A proline in a loop just ahead of a helix marked this site on the target, a transglycosylase SLT domain-containing protein from the Bacteroidota/Chlorobiota group. The binder was a 117-residue nanobody, numbered sequentially along its chain. All structures and binding effects here were computed, and none was measured.

Target: MKKIIMLLYILAVTTQAGFCPNREKELIIVASEPIKPYQRLIYAVGMVESSLDTLAYNPVEKATGYFQVRPIRLKDFNDRTGKKYKLGDMYDYYKAEEVFLYYATLDLEKTAKAWNGSGYKTEKYWQKVKKYLQ

Starting design: QVQLQESGGGLVQPGGSLRLSCAASGSISGFFFTGWYRQAPGKQRELVAAILIYGRTDYADSVKGRFTISRDNAKNTVYLQMNSLKPEDTAVYYCTASRLTRDLSYWGQGTQVTVSS

The two are predicted to dock like this:
């Protein structure tokens, strides 16, 4: 009984993802901290903009896709990058994500506010986004 | 998968300069975040400089105007140019890289920078 339990414990410890006797485990100790906030921000912005709907469309503003990309934003992106995306391309999540991340900074609040625009309304937008960041 | 190796650290006098290099064993062009952290004895690791996938950069306030991060995707290398070094810049400097679609960051082993008379 004790020998079987001890053997199973040793096997479980040695097979856990966290047990790694080589350099790979040592190299990942601070895993995910730089990137997790951006993953959460992308979720939060998607909740505010489209309720995570990659097919969302606002006909008043022509805001398109998961991130609700507007024509003026897309034109600015195309002008700066040399890309030739059309508004309909913003239904493609990965193309829309590229547009969003192009404007990303290391400050999550600043990133969210810059996506909304400028001026005092960006604070209200940030408060909505913050509710989904937990 | 990808290994990061820092070089260029050492002992330098106040006001001096050093250039740190971080060589990756594979492509870094798809990494959303690449940057440098530092850790002084008895202190928490802190972000020094970062460069995002599309070239935007940012710096800790304590190093703005003195340090410059750059990336050469063809050489799979990230650089930190450190000018006007101060004793408070003394630390182990770590290179890191992260993909947006993974939970893991890659880290180098660190390079010691010592600023002392």
């Amino acid at each position: 009984m004790k020998k079987i339990i001890m053997l199973l414990y040793i096997l479980a410890v040695t097979t856990q993802a966290g047990f790694c006797p080589n350099r790979e485990k040592e190299l990942i100790i601070v895993a995910s901290e730089p990137i997790k906030p951006y993953q959460r921000l992308i979720y939060a912005v998607g909740m505010v903009e489209s309720s995570l709907d990659t097919l969302a469309y606002n006909p008043v503003e022509k805001a398109t896709g998961y991130f609700q990309v507007r024509p003026i934003r897309l034109k600015d992106f195309n002008d700066r990058t040399g890309k030739k995306y059309k508004l309909g391309d913003m239904y493609d999540y990965y193309k829309a994500e590229e547009v969003f991340l192009y404007y990303a900074t290391l400050d999550l609040e600043k990133t969210a506010k810059a996506w909304n625009g400028s001026g005092y309304k960006t604070e209200k937008y940030w408060q909505k986004v913050k509710k989904y960041l937990q | 998968q990808v290994q990061l190796q820092e070089s260029g650290g050492g002992l330098v006098q106040p006001g001096g300069s050093l250039r740190l290099s971080c060589a990756a064993s594979g492509s870094i062009s798809g990494f959303f975040f690449t940057g440098w952290y530092r850790q002084a004895p008895g202190k928490q690791r802190e972000l020094v400089a970062a460069i995002l996938i599309y070239g935007r950069t940012d710096y800790a306030d304590s190093v703005k105007g003195r340090f410059t991060i750059s990336r050469d995707n063809a050489k799979n290398t990230v650089y930190l140019q450190m000018n006007s070094l101060k004793p408070e810049d003394t630390a182990v400097y770590y290179c890191t890289a992260s993909r947006l679609t993974r939970d893991l960051s890659y880290w180098g082993q660190g390079t010691q920078v010592t600023v002392s008379s």

At the start, the binder's Phe32 and Leu100 lay against a greasy target patch around Ile35 and Leu101. Its Phe33 touched both that proline, Pro34, and the target's Leu106.

## Step 1: S98A, T101R, S105T

In CDR3, Ser98 rested on the target's Ile35, Thr101 had no steady partner, and Ser105 grazed target residues 32–34. From what the model said, the three replacements likely enhanced binding, and they were kept. Ala98 added the target's Pro34, Thr105 settled on that same ring, and Arg101 lay against Tyr94 with a salt bridge to Glu97. Nonpolar contact and charge pairing may both have helped.

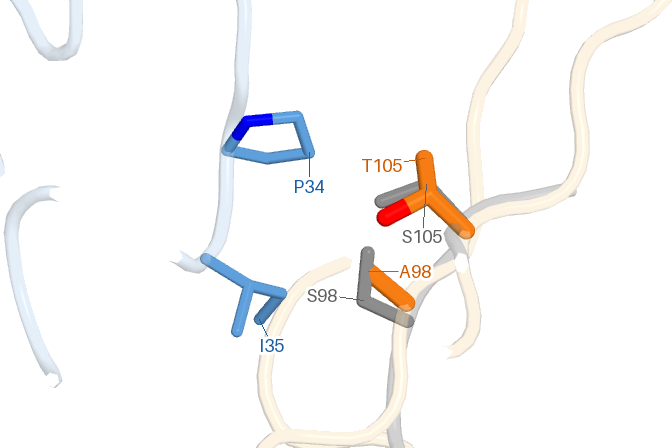
S105T and S98A by target Pro34 and Ile35, with the old binder laid onto the new pose (old side chains gray, new orange, target blue). Here and below, any dashes link polar atoms that lie close in one sampled model; the discussion ignores those that don't recur across predictions.

## Step 2: R99V, R101L

Arg99 only brushed the target's Ile35, while Arg101 engaged Tyr94 and Glu97. Versus the best design so far, this variant was probably the weaker binder in the model. Val99 stayed peripheral, and the new leucine kept Tyr94 but could not pair with Glu97. That lost bridge was a plausible cause, though the binder's Asp103 also left the target's Lys36.

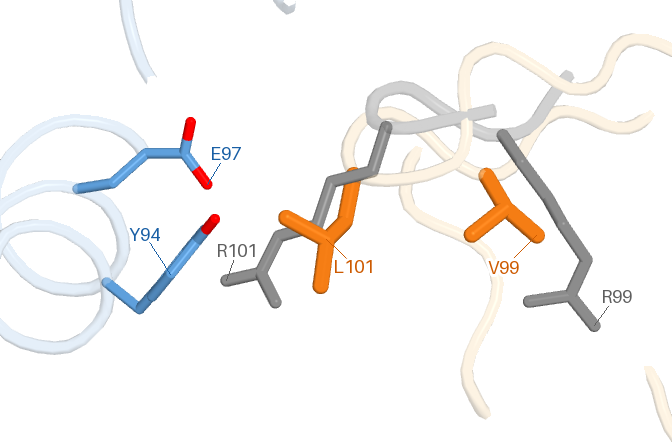
R101L and R99V, with target Tyr94 and Glu97.

## Step 3: I53L, G55D

Neither Ile53 nor Gly55, both in CDR2, touched the target steadily. Predicted binding moved upward, and both replacements were carried forward. Leu53 reached the target's Leu101, Asp55 remained unengaged, and the binder's Tyr37 gained a hydrogen bond to the target's Glu33 backbone. Leucine's shape perhaps suited the greasy patch, although neighboring contacts shifted too.

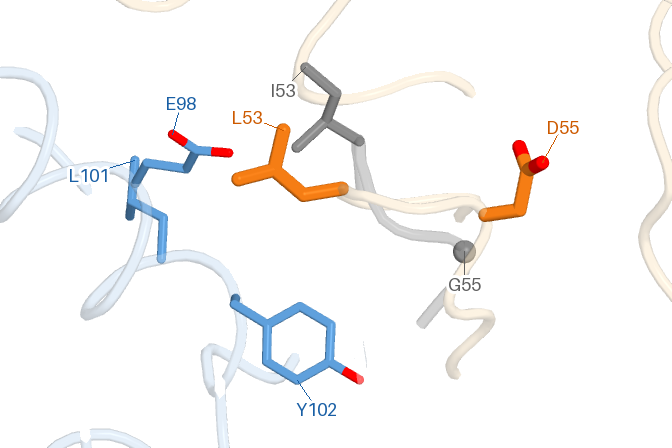
I53L and G55D, with target Glu98, Leu101 and Tyr102.

## Step 4: A50R, D103H

Ala50 sat against the target's Leu106, and Asp103 lightly touched Gln16, Ile35, Lys36 and Gln39. Introduced into the best design so far, the pair produced a large loss in predicted binding. The model could not place the binder reliably. Arginine may have crowded Leu106, or losing an acid near Lys36 may have mattered.

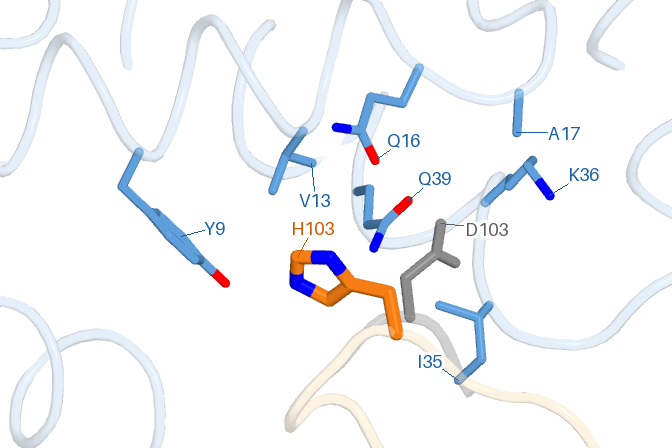
D103H laid onto the earlier design's pose, near target Gln16, Ile35, Lys36 and Gln39.

## Step 5: R56I, D103W

Arg56 lay on the target's Tyr102 and Tyr103 and hydrogen-bonded to the backbone of Tyr102 and Ala104; Asp103 made only glancing contacts. Computed binding trailed far behind that of the best design so far, and no dependable pose emerged. Isoleucine's side chain cannot donate hydrogen bonds, and tryptophan replaced a small acid with bulk, so either could have been responsible.

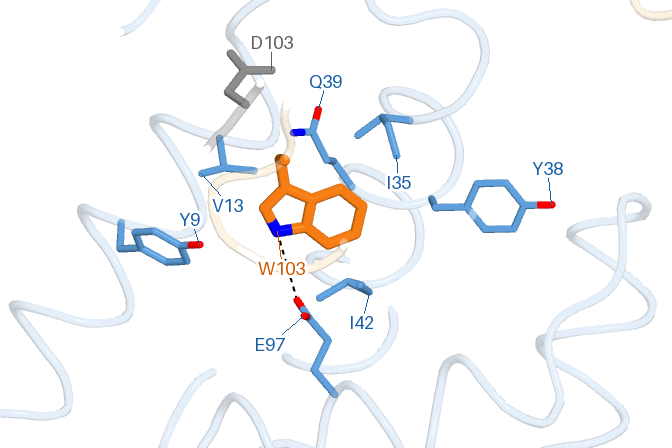
D103W, with target Ile35, Tyr38, Gln39 and Ile42.

## Step 6: F32I, T105V

Phe32 in CDR1 pressed against the target's Tyr38 and Leu101, and the binder's Thr105 against Pro34. On this prediction, the replacements would make binding much weaker. The binder's placement became uncertain. Both new residues were hydrophobic, suggesting that greasiness alone was insufficient and that the flat ring or the hydroxyl mattered.

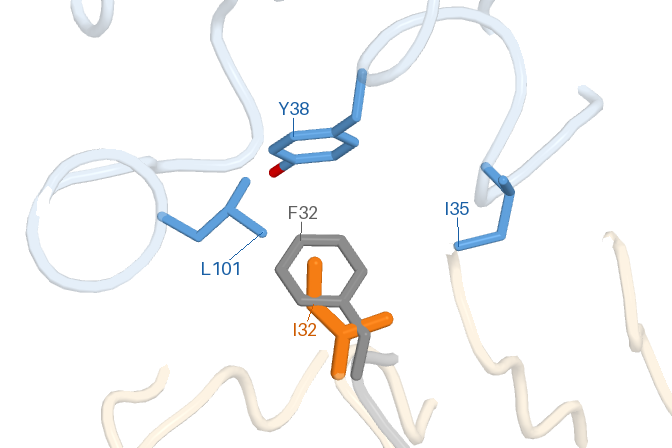
F32I, with target Ile35, Tyr38 and Leu101.

## Step 7: L53D, D58R

Leu53 touched the target's Leu101, while Asp58 rested on Leu106 and hydrogen-bonded to its backbone. The model indicated that these replacements likely diminished binding. Asp53 found no stable partner, and Arg58 stayed on Leu106 without the hydrogen bond. An acid probably suited the greasy patch poorly, and arginine cannot accept a bond as aspartate does.

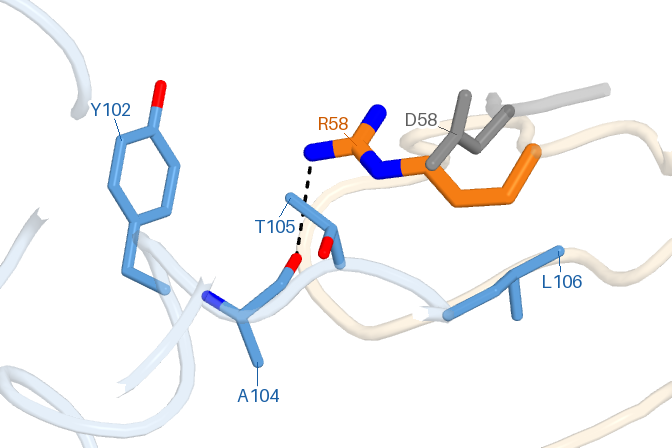
D58R, with target Tyr102, Ala104, Thr105 and Leu106.

## Step 8: D58Q, R101Y

Asp58 held the target's Leu106 backbone, and Arg101 met Tyr94 and Glu97. Against the best design so far, the variant was predicted to be the weaker binder. Gln58 touched the target's Thr105 and Leu106 without the hydrogen bond, and Tyr101 merely skimmed Gln39. Giving up both polar links was the likely cost.

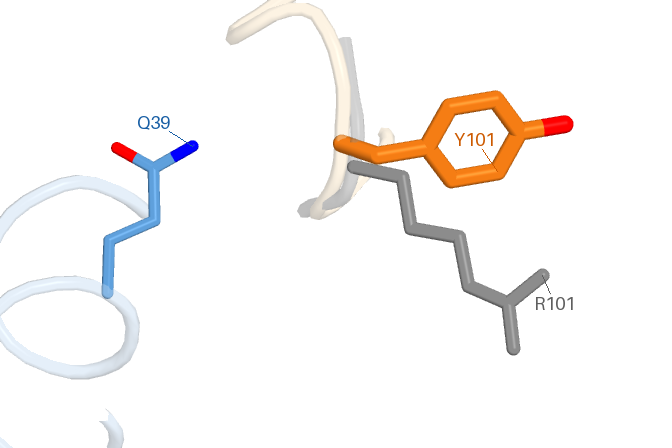
R101Y near target Gln39, with the old binder laid onto the new pose.

## Step 9: F33L, R99T

Phe33 spanned the target's Pro34, Tyr38 and Leu106, whereas Arg99 hardly reached Ile35. The direction of computed binding was upward, and this became the best design so far. Leu33 retained only Pro34, Thr99 stayed marginal, and the binder's Tyr37 let go of Glu33. The binder's Phe32 regained Ile35, but the contacts did not clearly explain the gain.

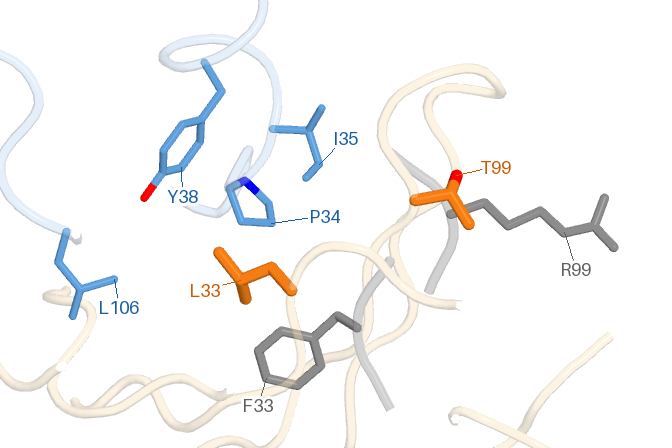
F33L and R99T, with target Pro34, Ile35, Tyr38 and Leu106.

## Step 10: D58N, T105S

Asp58 lay along the target's Thr105 and Leu106, bonding to the latter's backbone, and the binder's Thr105 sat on Pro34. Together, the replacements produced a predicted loss in binding. The pose shifted, with Asn58 preserving the old contacts and Ser105 only grazing Pro34 and nearby residues. Threonine's missing methyl or aspartate's missing charge could have accounted for it.

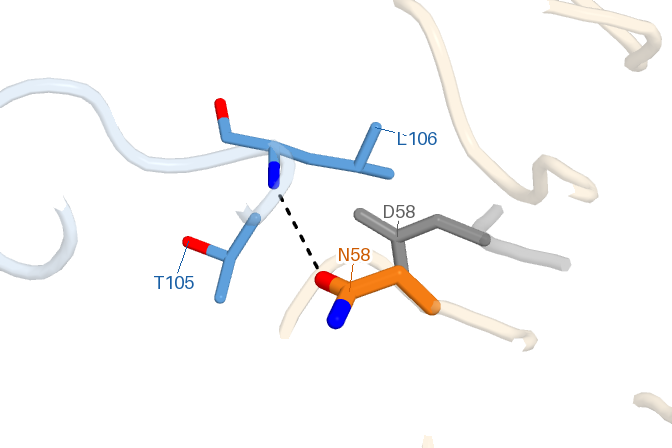
D58N, with target Thr105 and Leu106.

## Step 11: L53R, D103G

Leu53 leaned on the target's Leu101, and Asp103 skirted Ile35, Lys36 and Gln39. Modelled binding fell well short of that of the best design so far. Arg53 scarcely touched Glu97, Glu98 or Leu101, and Gly103 brushed only Gln39. A charge again seemed a poor substitute for leucine, and glycine may have loosened CDR3.

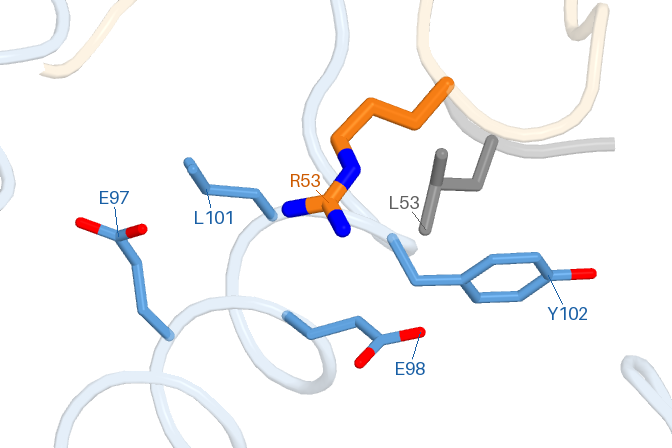
L53R, with target Glu97, Glu98, Leu101 and Tyr102.

## Step 12: D58N, L100F

Asp58 gripped the target's Leu106 backbone; Leu100 touched Ile35 and Glu97 and hydrogen-bonded through its own backbone to Gln39. By this prediction, the pair would weaken binding. Phe100 spread onto Tyr38, Gln39, Ile42 and Leu101, but both it and Asn58 lacked the earlier hydrogen bonds. Broader packing apparently did not compensate.

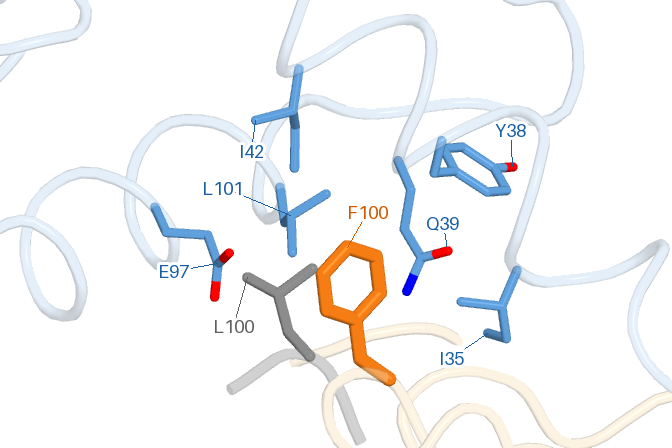
L100F, with target Ile35, Tyr38, Gln39, Ile42, Glu97 and Leu101.

## Step 13: D58K, L100M

Asp58 and Leu100 still made their hydrogen bonds to the target's Leu106 and Gln39. According to the model, replacing them likely reduced binding sharply. Met100 kept its bond and reached Tyr38 and Leu101, but Lys58 only packed against Leu106, and the binder's Arg101 lost its bridge to Glu97. Those polar losses, perhaps with the charge reversal, offered an explanation.

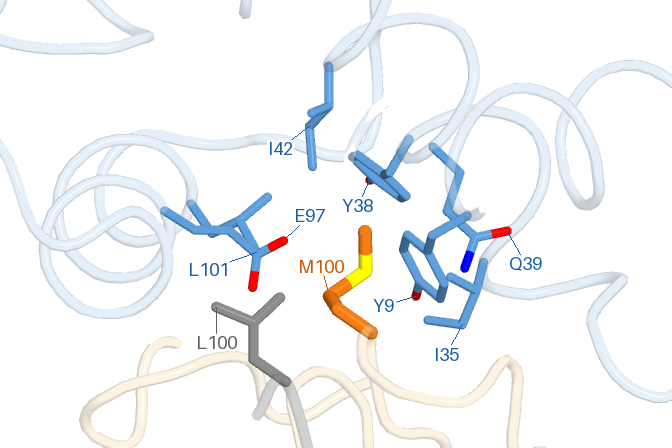
L100M, with target Ile35, Tyr38, Gln39 and Leu101.

## Step 14: F32M, Y54R

Phe32 covered the target's Ile35, Tyr38 and Leu101. Tyr54 nestled among Phe77, Thr81, Lys83, Glu98 and Tyr102, hydrogen-bonding to Glu98. Beside the best design so far, the variant was expected to be a far weaker binder. It had no trustworthy pose, possibly because flexible chains filled these sites less well than rings.

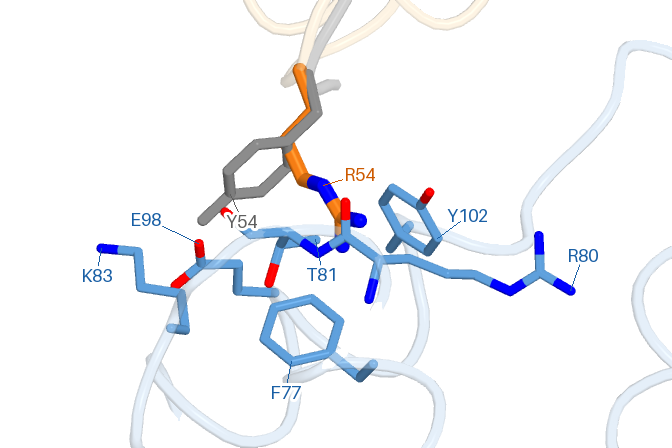
Y54R laid onto the earlier design's pose, among target Phe77, Thr81, Lys83, Glu98 and Tyr102.

## Step 15: L33E, R56S

Leu33 rested on the target's Pro34, and Arg56 lay over Tyr102 and Tyr103 while bonding to the backbone there. Predicted binding went steeply downward, leaving the pose unresolved. Glutamate would have brought charge to a nonpolar contact, and serine was probably too short to stand in for arginine.

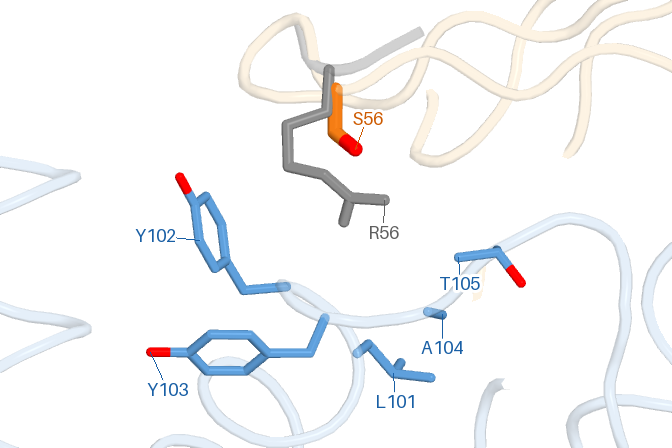
R56S laid onto the earlier design's pose, beside target Tyr102, Tyr103 and Ala104.

## What the predictions favored

The overall best design came from step 9 and carried F33L, I53L, G55D, S98A, R99T, T101R and S105T. Its predicted binding was far better than the start's, with a confidently modelled interface.

Final design: QVQLQESGGGLVQPGGSLRLSCAASGSISGFFLTGWYRQAPGKQRELVAAILLYDRTDYADSVKGRFTISRDNAKNTVYLQMNSLKPEDTAVYYCTAATLRRDLTYWGQGTQVTVSS

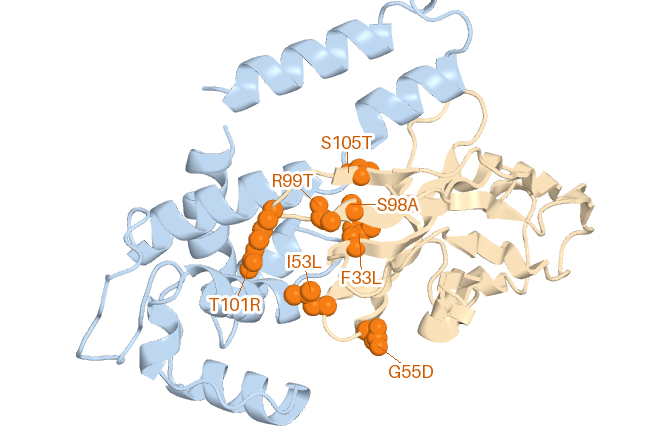
The final complex, with the target pale blue, the binder pale orange and side chains that differ from the start as orange spheres.

No replacement was tested alone, so individual preferences remained inferences. The predictions favored nonpolar cover for the target's Pro34, Ile35, Tyr38 and Leu101, supplied by the binder's Phe32, Leu33, Leu53, Ala98, Leu100 and Thr105, with framework Tyr37 and Trp107.

Around that core, they favored specific polar partners on the binder: Tyr54 for the pocket at Glu98, Arg56 and Asp58 for the target backbone from Tyr102 to Leu106, and Arg101 for Glu97. The binder's Asp103 also seemed worth keeping despite its light contacts.

Changes to avoid, on these predictions, were charges at binder positions 33, 50 and 53, loss of the rings at 32 and 54, replacement of Arg56, Asp58, Arg101 or Asp103, and wider packing at the expense of hydrogen bonds or the salt bridge.